A binder for this site on the bacterial toxin RelE had to meet several kinds of chemistry at once: helical surface carrying both hydrophobic and charged side chains, a strand offering backbone hydrogen bonds, and a cluster of basic residues. Covering such a surface strips water from polar groups, which then need new partners.

The target sequence was: MALIMTYTLQYADSVVHEDIPALPKQKLQIKKAIEERLAVDPVGLGKPLRYSLLGHRRLRVGDWRVIYRIEKNVVKIVKIGNRKDVYES

The starting nanobody (VHH) was: EVQLVESGGGLVQPGGSLTLSCAASGFTFRDFTMAWYRQAPGKKRELVAGITIDGRLSYMDSVKGRFTISRDNAKNSVYLQMNSLRAEDTAVYYCAAFSSSDGDEPYWGQGTLVTVSS

This is the structural model for those sequences.
């Protein structure tokens, strides 16, 4: 029996109110990447993170990074930022 | 050169069936997540069904139980069996290939038209 998993996207409040508004040019590109890639294969299309971000994964969209985690069928987007800044707490 | 070539679209009556095929070349097929998307006039392109490299499946809610995605790595092909077709399934259907490589854009086919009309 094949494993069937339909993923639901959720965005953290800080992503909706802080990270996304700070993306004046790249908002559509990043939204499309999240909706197209993470909905179909969030395990295979993002890379696992280590150390303080263990349990999280990242999706690369150009110079931008989408940090997320997978909890059952839910993909939780926890941070979006430039590659230079996104890993700083 | 990467190519994704869809086929099998056509005109069908409501309740009918079609099988879409997508033949791939120019990349290591077994290492890609494959998916079908569709786009109706005036609407955004949406995920219909996906199949990962390790065989995990996903379906949009409205096609679940009616559509079946499958892949044949020996033939570099992905398929969409569409049963119990409805008028709202009318769209151009696109084959997509997603690399696990960081930052890569997906590959897209040119599309095949499915029209469901009474």
């Amino acid at each position: 029996m094949a494993l069937i998993m339909t993923y639901t996207l959720q965005y953290a409040d800080s992503v909706v109110h802080e990270d996304i508004p700070a993306l004046p040019k790249q908002k559509l590109q990043i939204k499309k990447a999240i909706e197209e890639r993470l909905a179909v294969d969030p395990v295979g299309l993002g890379k696992p993170l280590r150390y303080s971000l263990l349990g999280h994964r990242r999706l690369r969209v150009g110079d931008w990074r989408v940090i997320y985690r997978i909890e059952k069928n839910v993909v939780k987007i926890v941070k979006i930022g430039n590659r230079k800044d996104v890993y700083e707490s | 050169e990467v190519q994704l070539v869809e086929s099998g679209g056509g005109l069908v009556q409501p309740g009918g069936s079609l099988t879409l095929s997508c033949a791939a070349s120019g990349f290591t097929f077994r290492d890609f997540t494959m998916a079908w998307y569709r786009q109706a006039p005036g609407k955004k392109r949406e995920l219909v069904a996906g199949i990962t490299i390790d065989g995990r499946l996903s379906y949009m809610d409205s096609v679940k139980g009616r559509f079946t995605i499958s892949r044949d790595n020996a033939k570099n092909s992905v398929y969409l069996q569409m049963n119990s077709l409805r008028a709202e399934d009318t769209a151009v259907y696109y084959c997509a290939a997603f690399s696990s490589s960081d930052g890569d854009e997906p590959y897209w086919g040119q599309g095949t038209l499915v029209t469901v009309s009474s």

All structures and binding effects here were model predictions, and experiments might show something different. Residues are numbered sequentially along each chain, without an antibody numbering scheme.

## Candidate 1: positions 98 and 106

Owing to two CDR3 edits, F to W at position 98 and P to W at position 106, the predicted complex weakened greatly. Binder F98 had packed against target R37, V40 and L45, while P106 only grazed target R37. The variant could not be placed with confidence. Two bulky indoles may have crowded the interface, or losing proline may have changed the loop, and the starting sequence remained the working design.

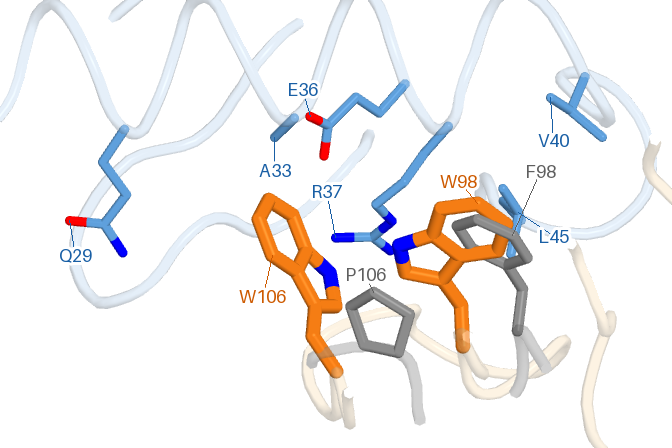
F to W at position 98 and P to W at position 106, with old side chains gray, new ones orange, and target residues including R37, V40 and L45 blue. Dashes in these pictures mark polar contacts in a single prediction; only those that persist from model to model count as bonds in the text.

## Candidate 2: position 99

With S to L at position 99 on the binder, predicted binding was far down against the working design. This CDR3 serine had only brushed target L45, yet leucine left no reliable binding pose. A neighbouring hydrophobic residue evidently did not guarantee a place for another.

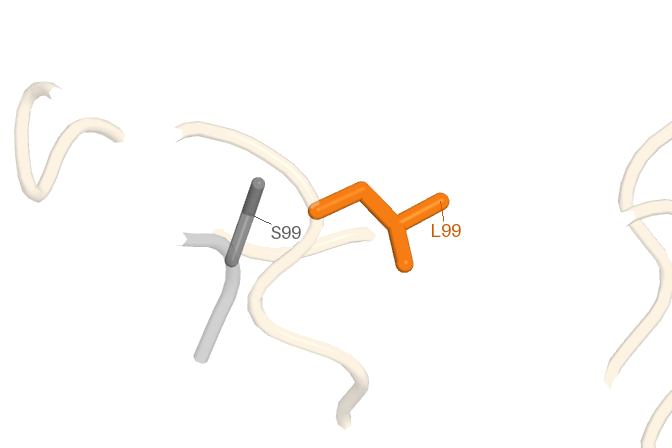
S to L at position 99, with no target residue close enough to be drawn.

## Candidate 3: position 58

For S to T at position 58, in CDR2, the predicted outcome was a gain of affinity. Serine had made slight contact with target M5 and V40. Threonine hydrogen-bonded to the V40 backbone, and binder Y59 gained a backbone-to-backbone hydrogen bond with target M5. Threonine keeps the hydroxyl and favors extended backbones, so it may have steadied the pairing with the target strand. The edit entered the working design.

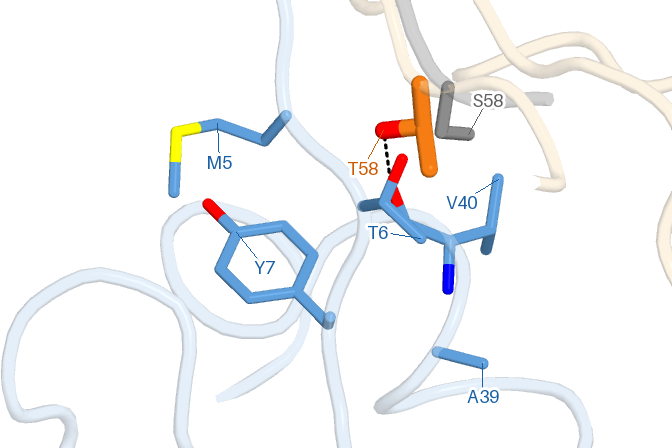
S to T at position 58, beside target M5, T6, Y7, A39 and V40.

## Candidate 4: position 105

Setting E to D at position 105 against the working design gave a tie in predicted binding. Either acid at this CDR3 position formed a salt bridge with target R37, so the shorter one apparently reached well enough. Binder F98 also gained packing against target E36, without evident benefit. The working design kept glutamate.

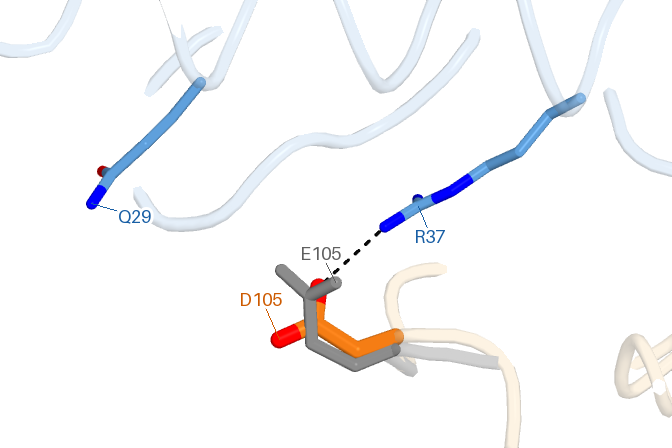
E to D at position 105, beside target Q29 and R37.

## Candidate 5: position 101

As a result of S to R at position 101, predicted affinity increased. Neither side chain at this CDR3 position kept a steady contact with the target, so the contacts did not explain the gain. Arginine was carried forward alongside binder T58.

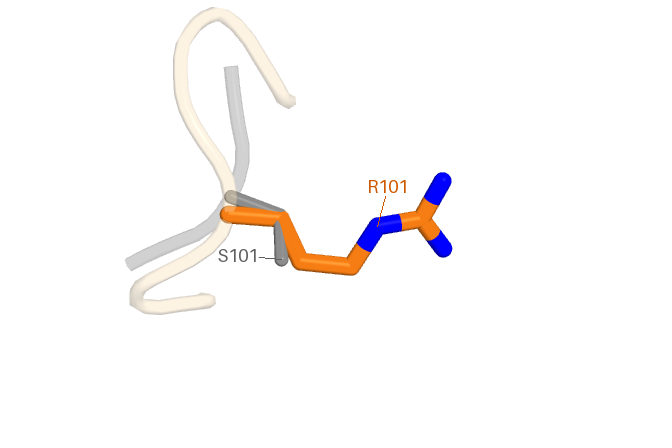
S to R at position 101, with no target residue near enough to appear.

## Candidate 6: positions 58 and 102

For this binder, T to S at position 58 with D to E at position 102 hindered predicted binding. Returning to serine lost the hydrogen bond to the target V40 backbone. In CDR3, aspartate had formed salt bridges with target R58 and R60; glutamate kept the bridge to R58 but only packed against target K47 and R60. The reversal probably contributed, given candidate 3, while the effect of the longer acid was not isolated. Neither edit was kept.

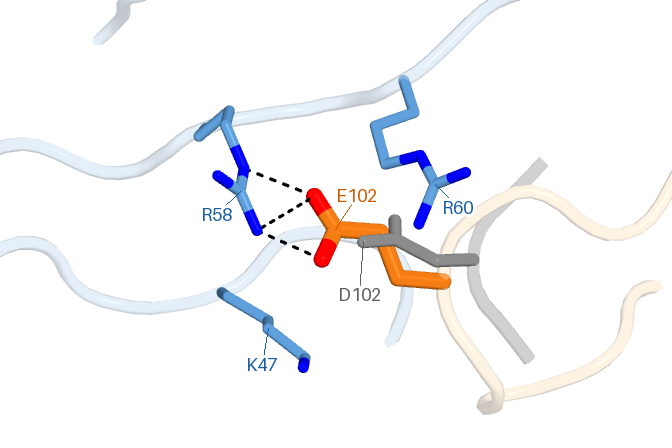
D to E at position 102, beside target K47, R58 and R60.

## Candidate 7: positions 50 and 57

Owing to G to L at position 50 and L to I at position 57, both in CDR2, the modelled complex weakened sharply. Binder G50 had lain just within reach of target V40. Binder L57 had packed against target A2 and I4 and paired its backbone with target L3 and M5. No dependable pose emerged. Leucine may not have fitted where glycine had been, although this pair alone could not assign the loss.

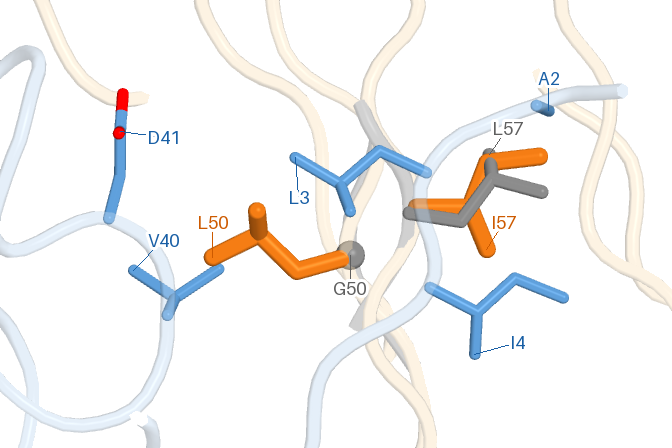
G to L at position 50 and L to I at position 57, laid onto the earlier pose beside target A2, L3, I4, V40 and D41.

## Candidate 8: positions 53 and 105

With I to T at position 53 and E to D at position 105, predicted binding was up against the working design. Position 53, in CDR2, had no lasting target contact before or after, and position 105 kept its salt bridge with target R37. The contacts thus offered no explanation. The tie in candidate 4 hinted at a role for threonine, but that comparison predated binder R101. Both edits were carried forward.

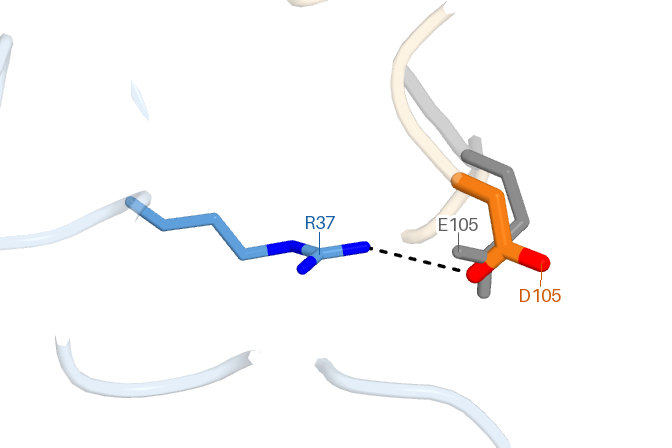
E to D at position 105, beside target R37.

## Candidate 9: positions 33 and 104

For T to V at position 33 with D to S at position 104, the predicted outcome was a large loss of affinity. Binder T33, in CDR1, had packed against and hydrogen-bonded to target D41, while D104 in CDR3 had skimmed target R37. The variant's placement was uncertain. Valine resembles threonine in shape but lacks its hydroxyl, which could have mattered, as could removing a negative charge near the target arginine.

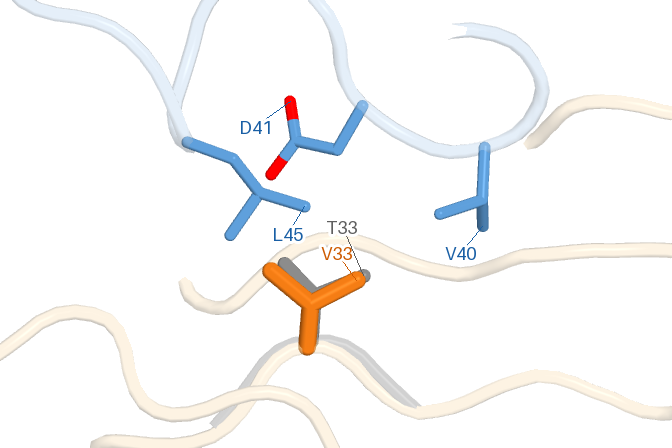
T to V at position 33, laid onto the earlier pose beside target V40, D41 and L45.

## Candidate 10: position 33

Comparing T to N at position 33 with the working design gave the latter a large advantage in predicted binding. Asparagine can donate hydrogen bonds, but it yielded no convincing pose. Polarity alone therefore seemed insufficient: the contact with target D41 may have depended on threonine's short reach and branched shape.

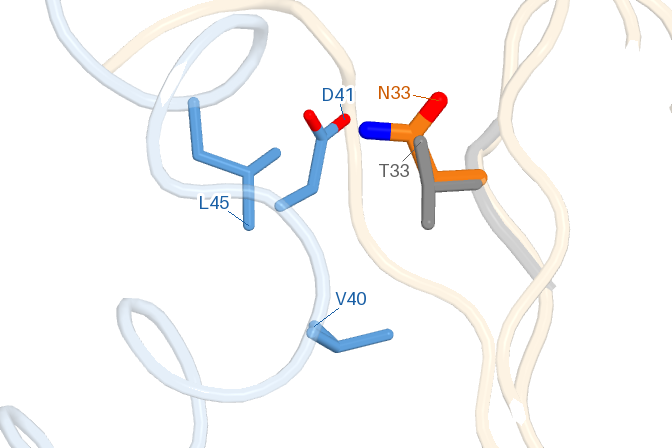
T to N at position 33, laid onto the earlier pose beside target V40, D41 and L45.

## Candidate 11: position 100

As a result of S to L at position 100, computed affinity decreased steeply. This CDR3 serine had lightly touched target G44 and L45, and the leucine variant had no well-defined placement. Added bulk and the loss of a hydroxyl were both plausible causes.

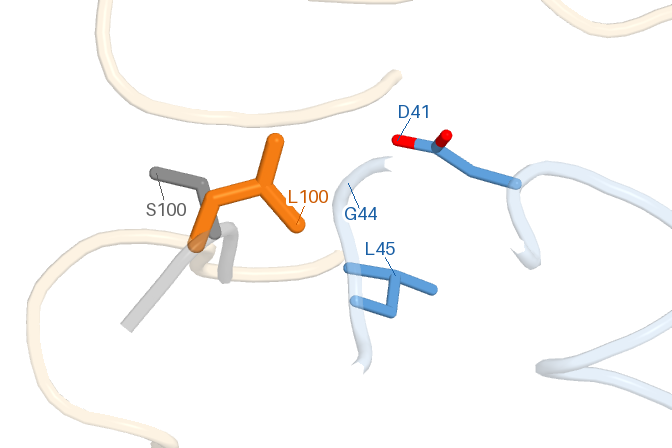
S to L at position 100, laid onto the earlier pose beside target D41, G44 and L45.

## Candidate 12: position 100

For this binder, S to G at position 100 severely hindered predicted binding. Glycine could hardly have crowded target G44 and L45, yet it too left the pose unresolved. With both a larger and a smaller residue faring badly, serine perhaps helped shape CDR3 through its hydroxyl or its backbone preferences.

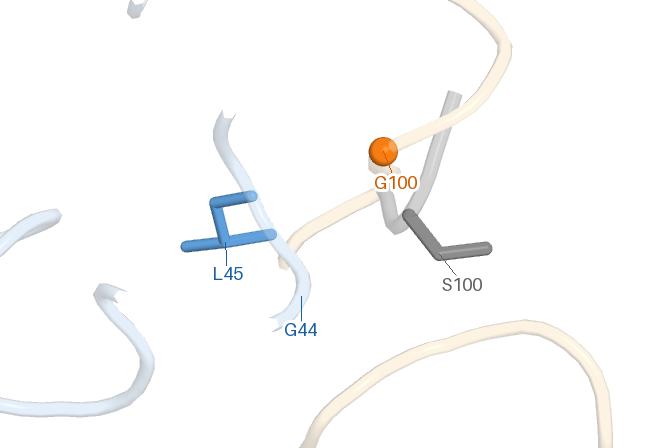
S to G at position 100, laid onto the earlier pose beside target G44 and L45.

## Candidate 13: positions 57 and 98

Owing to L to V at position 57 and F to H at position 98, the predicted complex became much weaker. Valine preserved the backbone bonds to target L3 and M5 and the packing against I4. Histidine still met target V40 and L45 but lost phenylalanine's contact with R37, and binder R56 no longer rested against target V43. A smaller, more polar ring may have suited this patch poorly, though neither edit was tested alone.

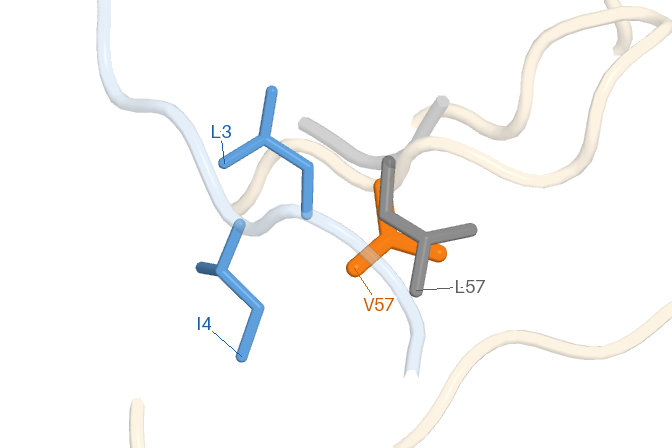
L to V at position 57, beside target L3 and I4.

## Candidate 14: position 56

With R to L at position 56 on the binder, predicted binding fell far below that of the working design. This CDR2 arginine had lain against target L3 and V43 while forming a salt bridge with D41. Leucine gave no trustworthy pose, suggesting that hydrophobic bulk could not replace arginine's reach and positive charge.

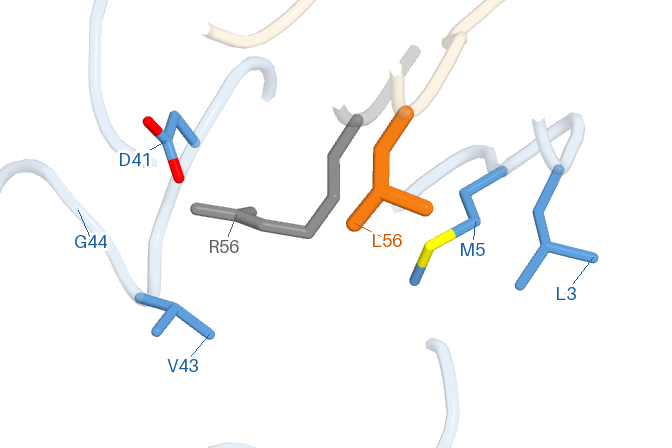
R to L at position 56, beside target L3, M5, D41, V43 and G44.

## Candidate 15: positions 56 and 103

For R to D at position 56 with G to W at position 103, the prediction was a heavy loss of affinity, and no clear binding arrangement emerged. Aspartate put a negative charge where arginine had paired with target D41. Tryptophan replaced a CDR3 glycine that had just reached target R37 and R60. Charge repulsion, crowding or an altered loop could each have contributed.

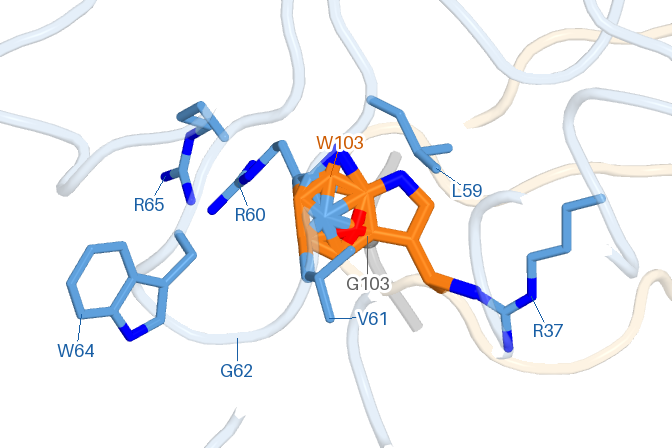
G to W at position 103, among target residues including R37, R60 and W64.

## Candidate 16: position 99

Between S to V at position 99 and the working design, predicted binding strongly favored the working design. Like leucine, valine could not be modelled in a secure pose. Serine's glancing contact with target L45 explained little, but the two results suggested that the loop preferred something small or polar here.

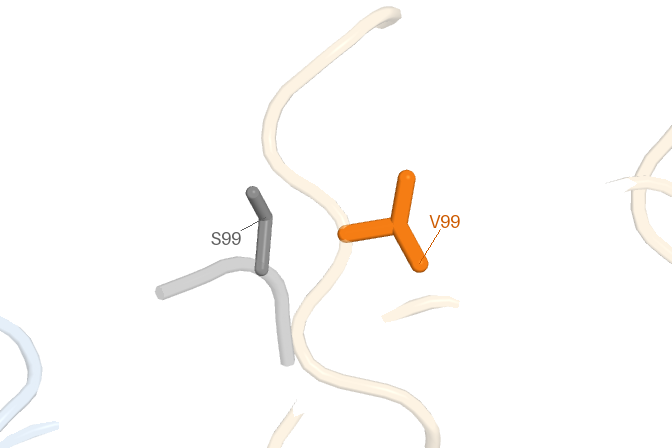
S to V at position 99, laid onto the earlier pose, with no target residue close enough to be drawn.

## Candidate 17: positions 52 and 57

After T to S at position 52 and L to I at position 57, predicted affinity held. In CDR2, serine reduced threonine's packing against target D41 to a light touch. Isoleucine retained the backbone bonds to target L3 and M5 and the contact with I4, while binder T58 gained packing against target M5 and Y7. These changes may have offset each other, and neither edit was adopted. Tolerance of isoleucine here made position 50 the likelier source of the loss in candidate 7.

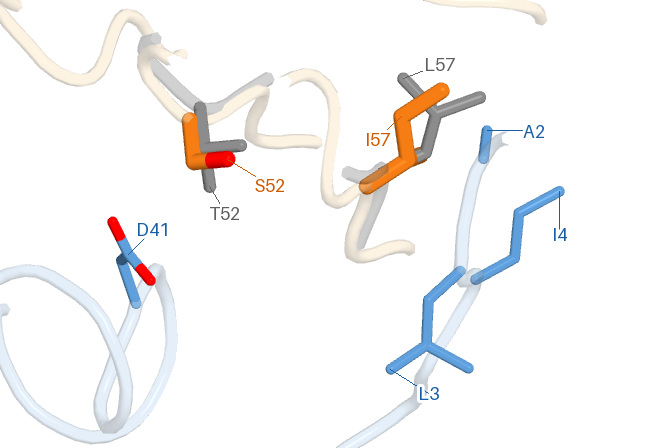
T to S at position 52 and L to I at position 57, beside target A2, L3, I4 and D41.

## Candidate 18: position 52

For this binder, T to H at position 52 hindered predicted binding. Histidine kept the packing against target D41 and added a hydrogen bond to it, so the contacts alone did not explain the decline. Fitting and desolvating the larger ring may have cost more than the bond returned.

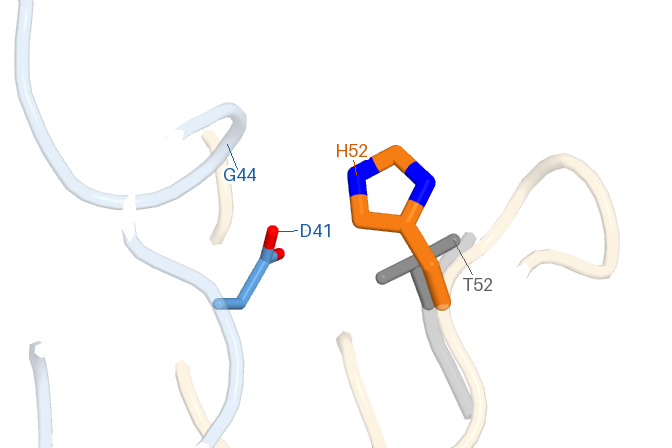
T to H at position 52, beside target D41 and G44.

## Candidate 19: positions 98 and 103

Owing to F to V at position 98 and G to E at position 103, the modelled complex weakened greatly, and its geometry became uncertain. Valine was probably too short to span target R37, V40 and L45 as phenylalanine had. Glutamate suited the charge of nearby target R37 and R60, but might have disturbed a loop shape that glycine allowed. The two effects could not be separated.

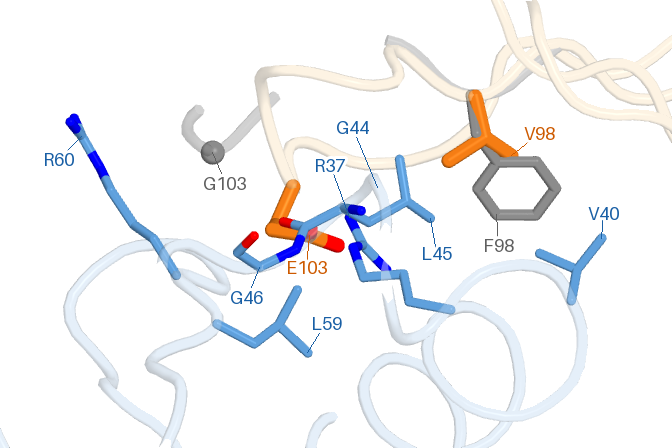
F to V at position 98 and G to E at position 103, laid onto the earlier pose near target R37, V40, L45 and R60.

## The resulting design

The best design was candidate 8, with far better predicted binding than the start. It carried I to T at position 53, S to T at position 58, S to R at position 101 and E to D at position 105.

Its sequence was: EVQLVESGGGLVQPGGSLTLSCAASGFTFRDFTMAWYRQAPGKKRELVAGITTDGRLTYMDSVKGRFTISRDNAKNSVYLQMNSLRAEDTAVYYCAAFSSRDGDDPYWGQGTLVTVSS

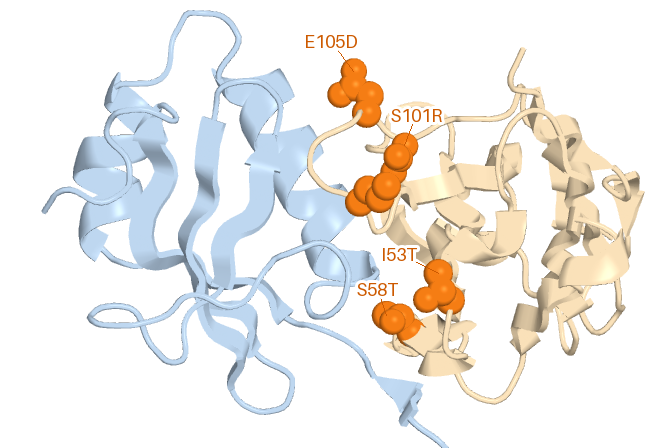
The whole final complex, with the target pale blue, the binder pale orange, and side chains that differ from the start as orange spheres.

## What the predictions favored

Along the target strand, the predictions favored backbone pairing through CDR2: binder L57 with target L3 and M5, and binder Y59 with target M5 and T6. Threonine outperformed serine at position 58, bonding to the target V40 backbone. Around target D41, they favored threonine at binder position 33, arginine at 56 and a small hydroxyl-bearing residue at 52.

In CDR3, the favored design spread F98 across target R37, V40 and L45 and offered R37 an acid at position 105. The framework contributed contacts that no edit tested. Binder L47 covered target A39 and V40, binder K64 hydrogen-bonded to target T6, and binder Y37, R45 and W108 engaged target E36, although R45 also lay near the like charge of target K32. Binder T53 and R101 arrived with predicted gains despite lacking steady contacts.

The predictions argued against replacing binder T33 or R56, putting histidine at 52, or exchanging the serines at 99 and 100, however slight their contacts looked. Changes to binder G50, F98 and G103 also accompanied large predicted losses, always alongside another edit, so keeping those glycines and that phenylalanine was the safer choice.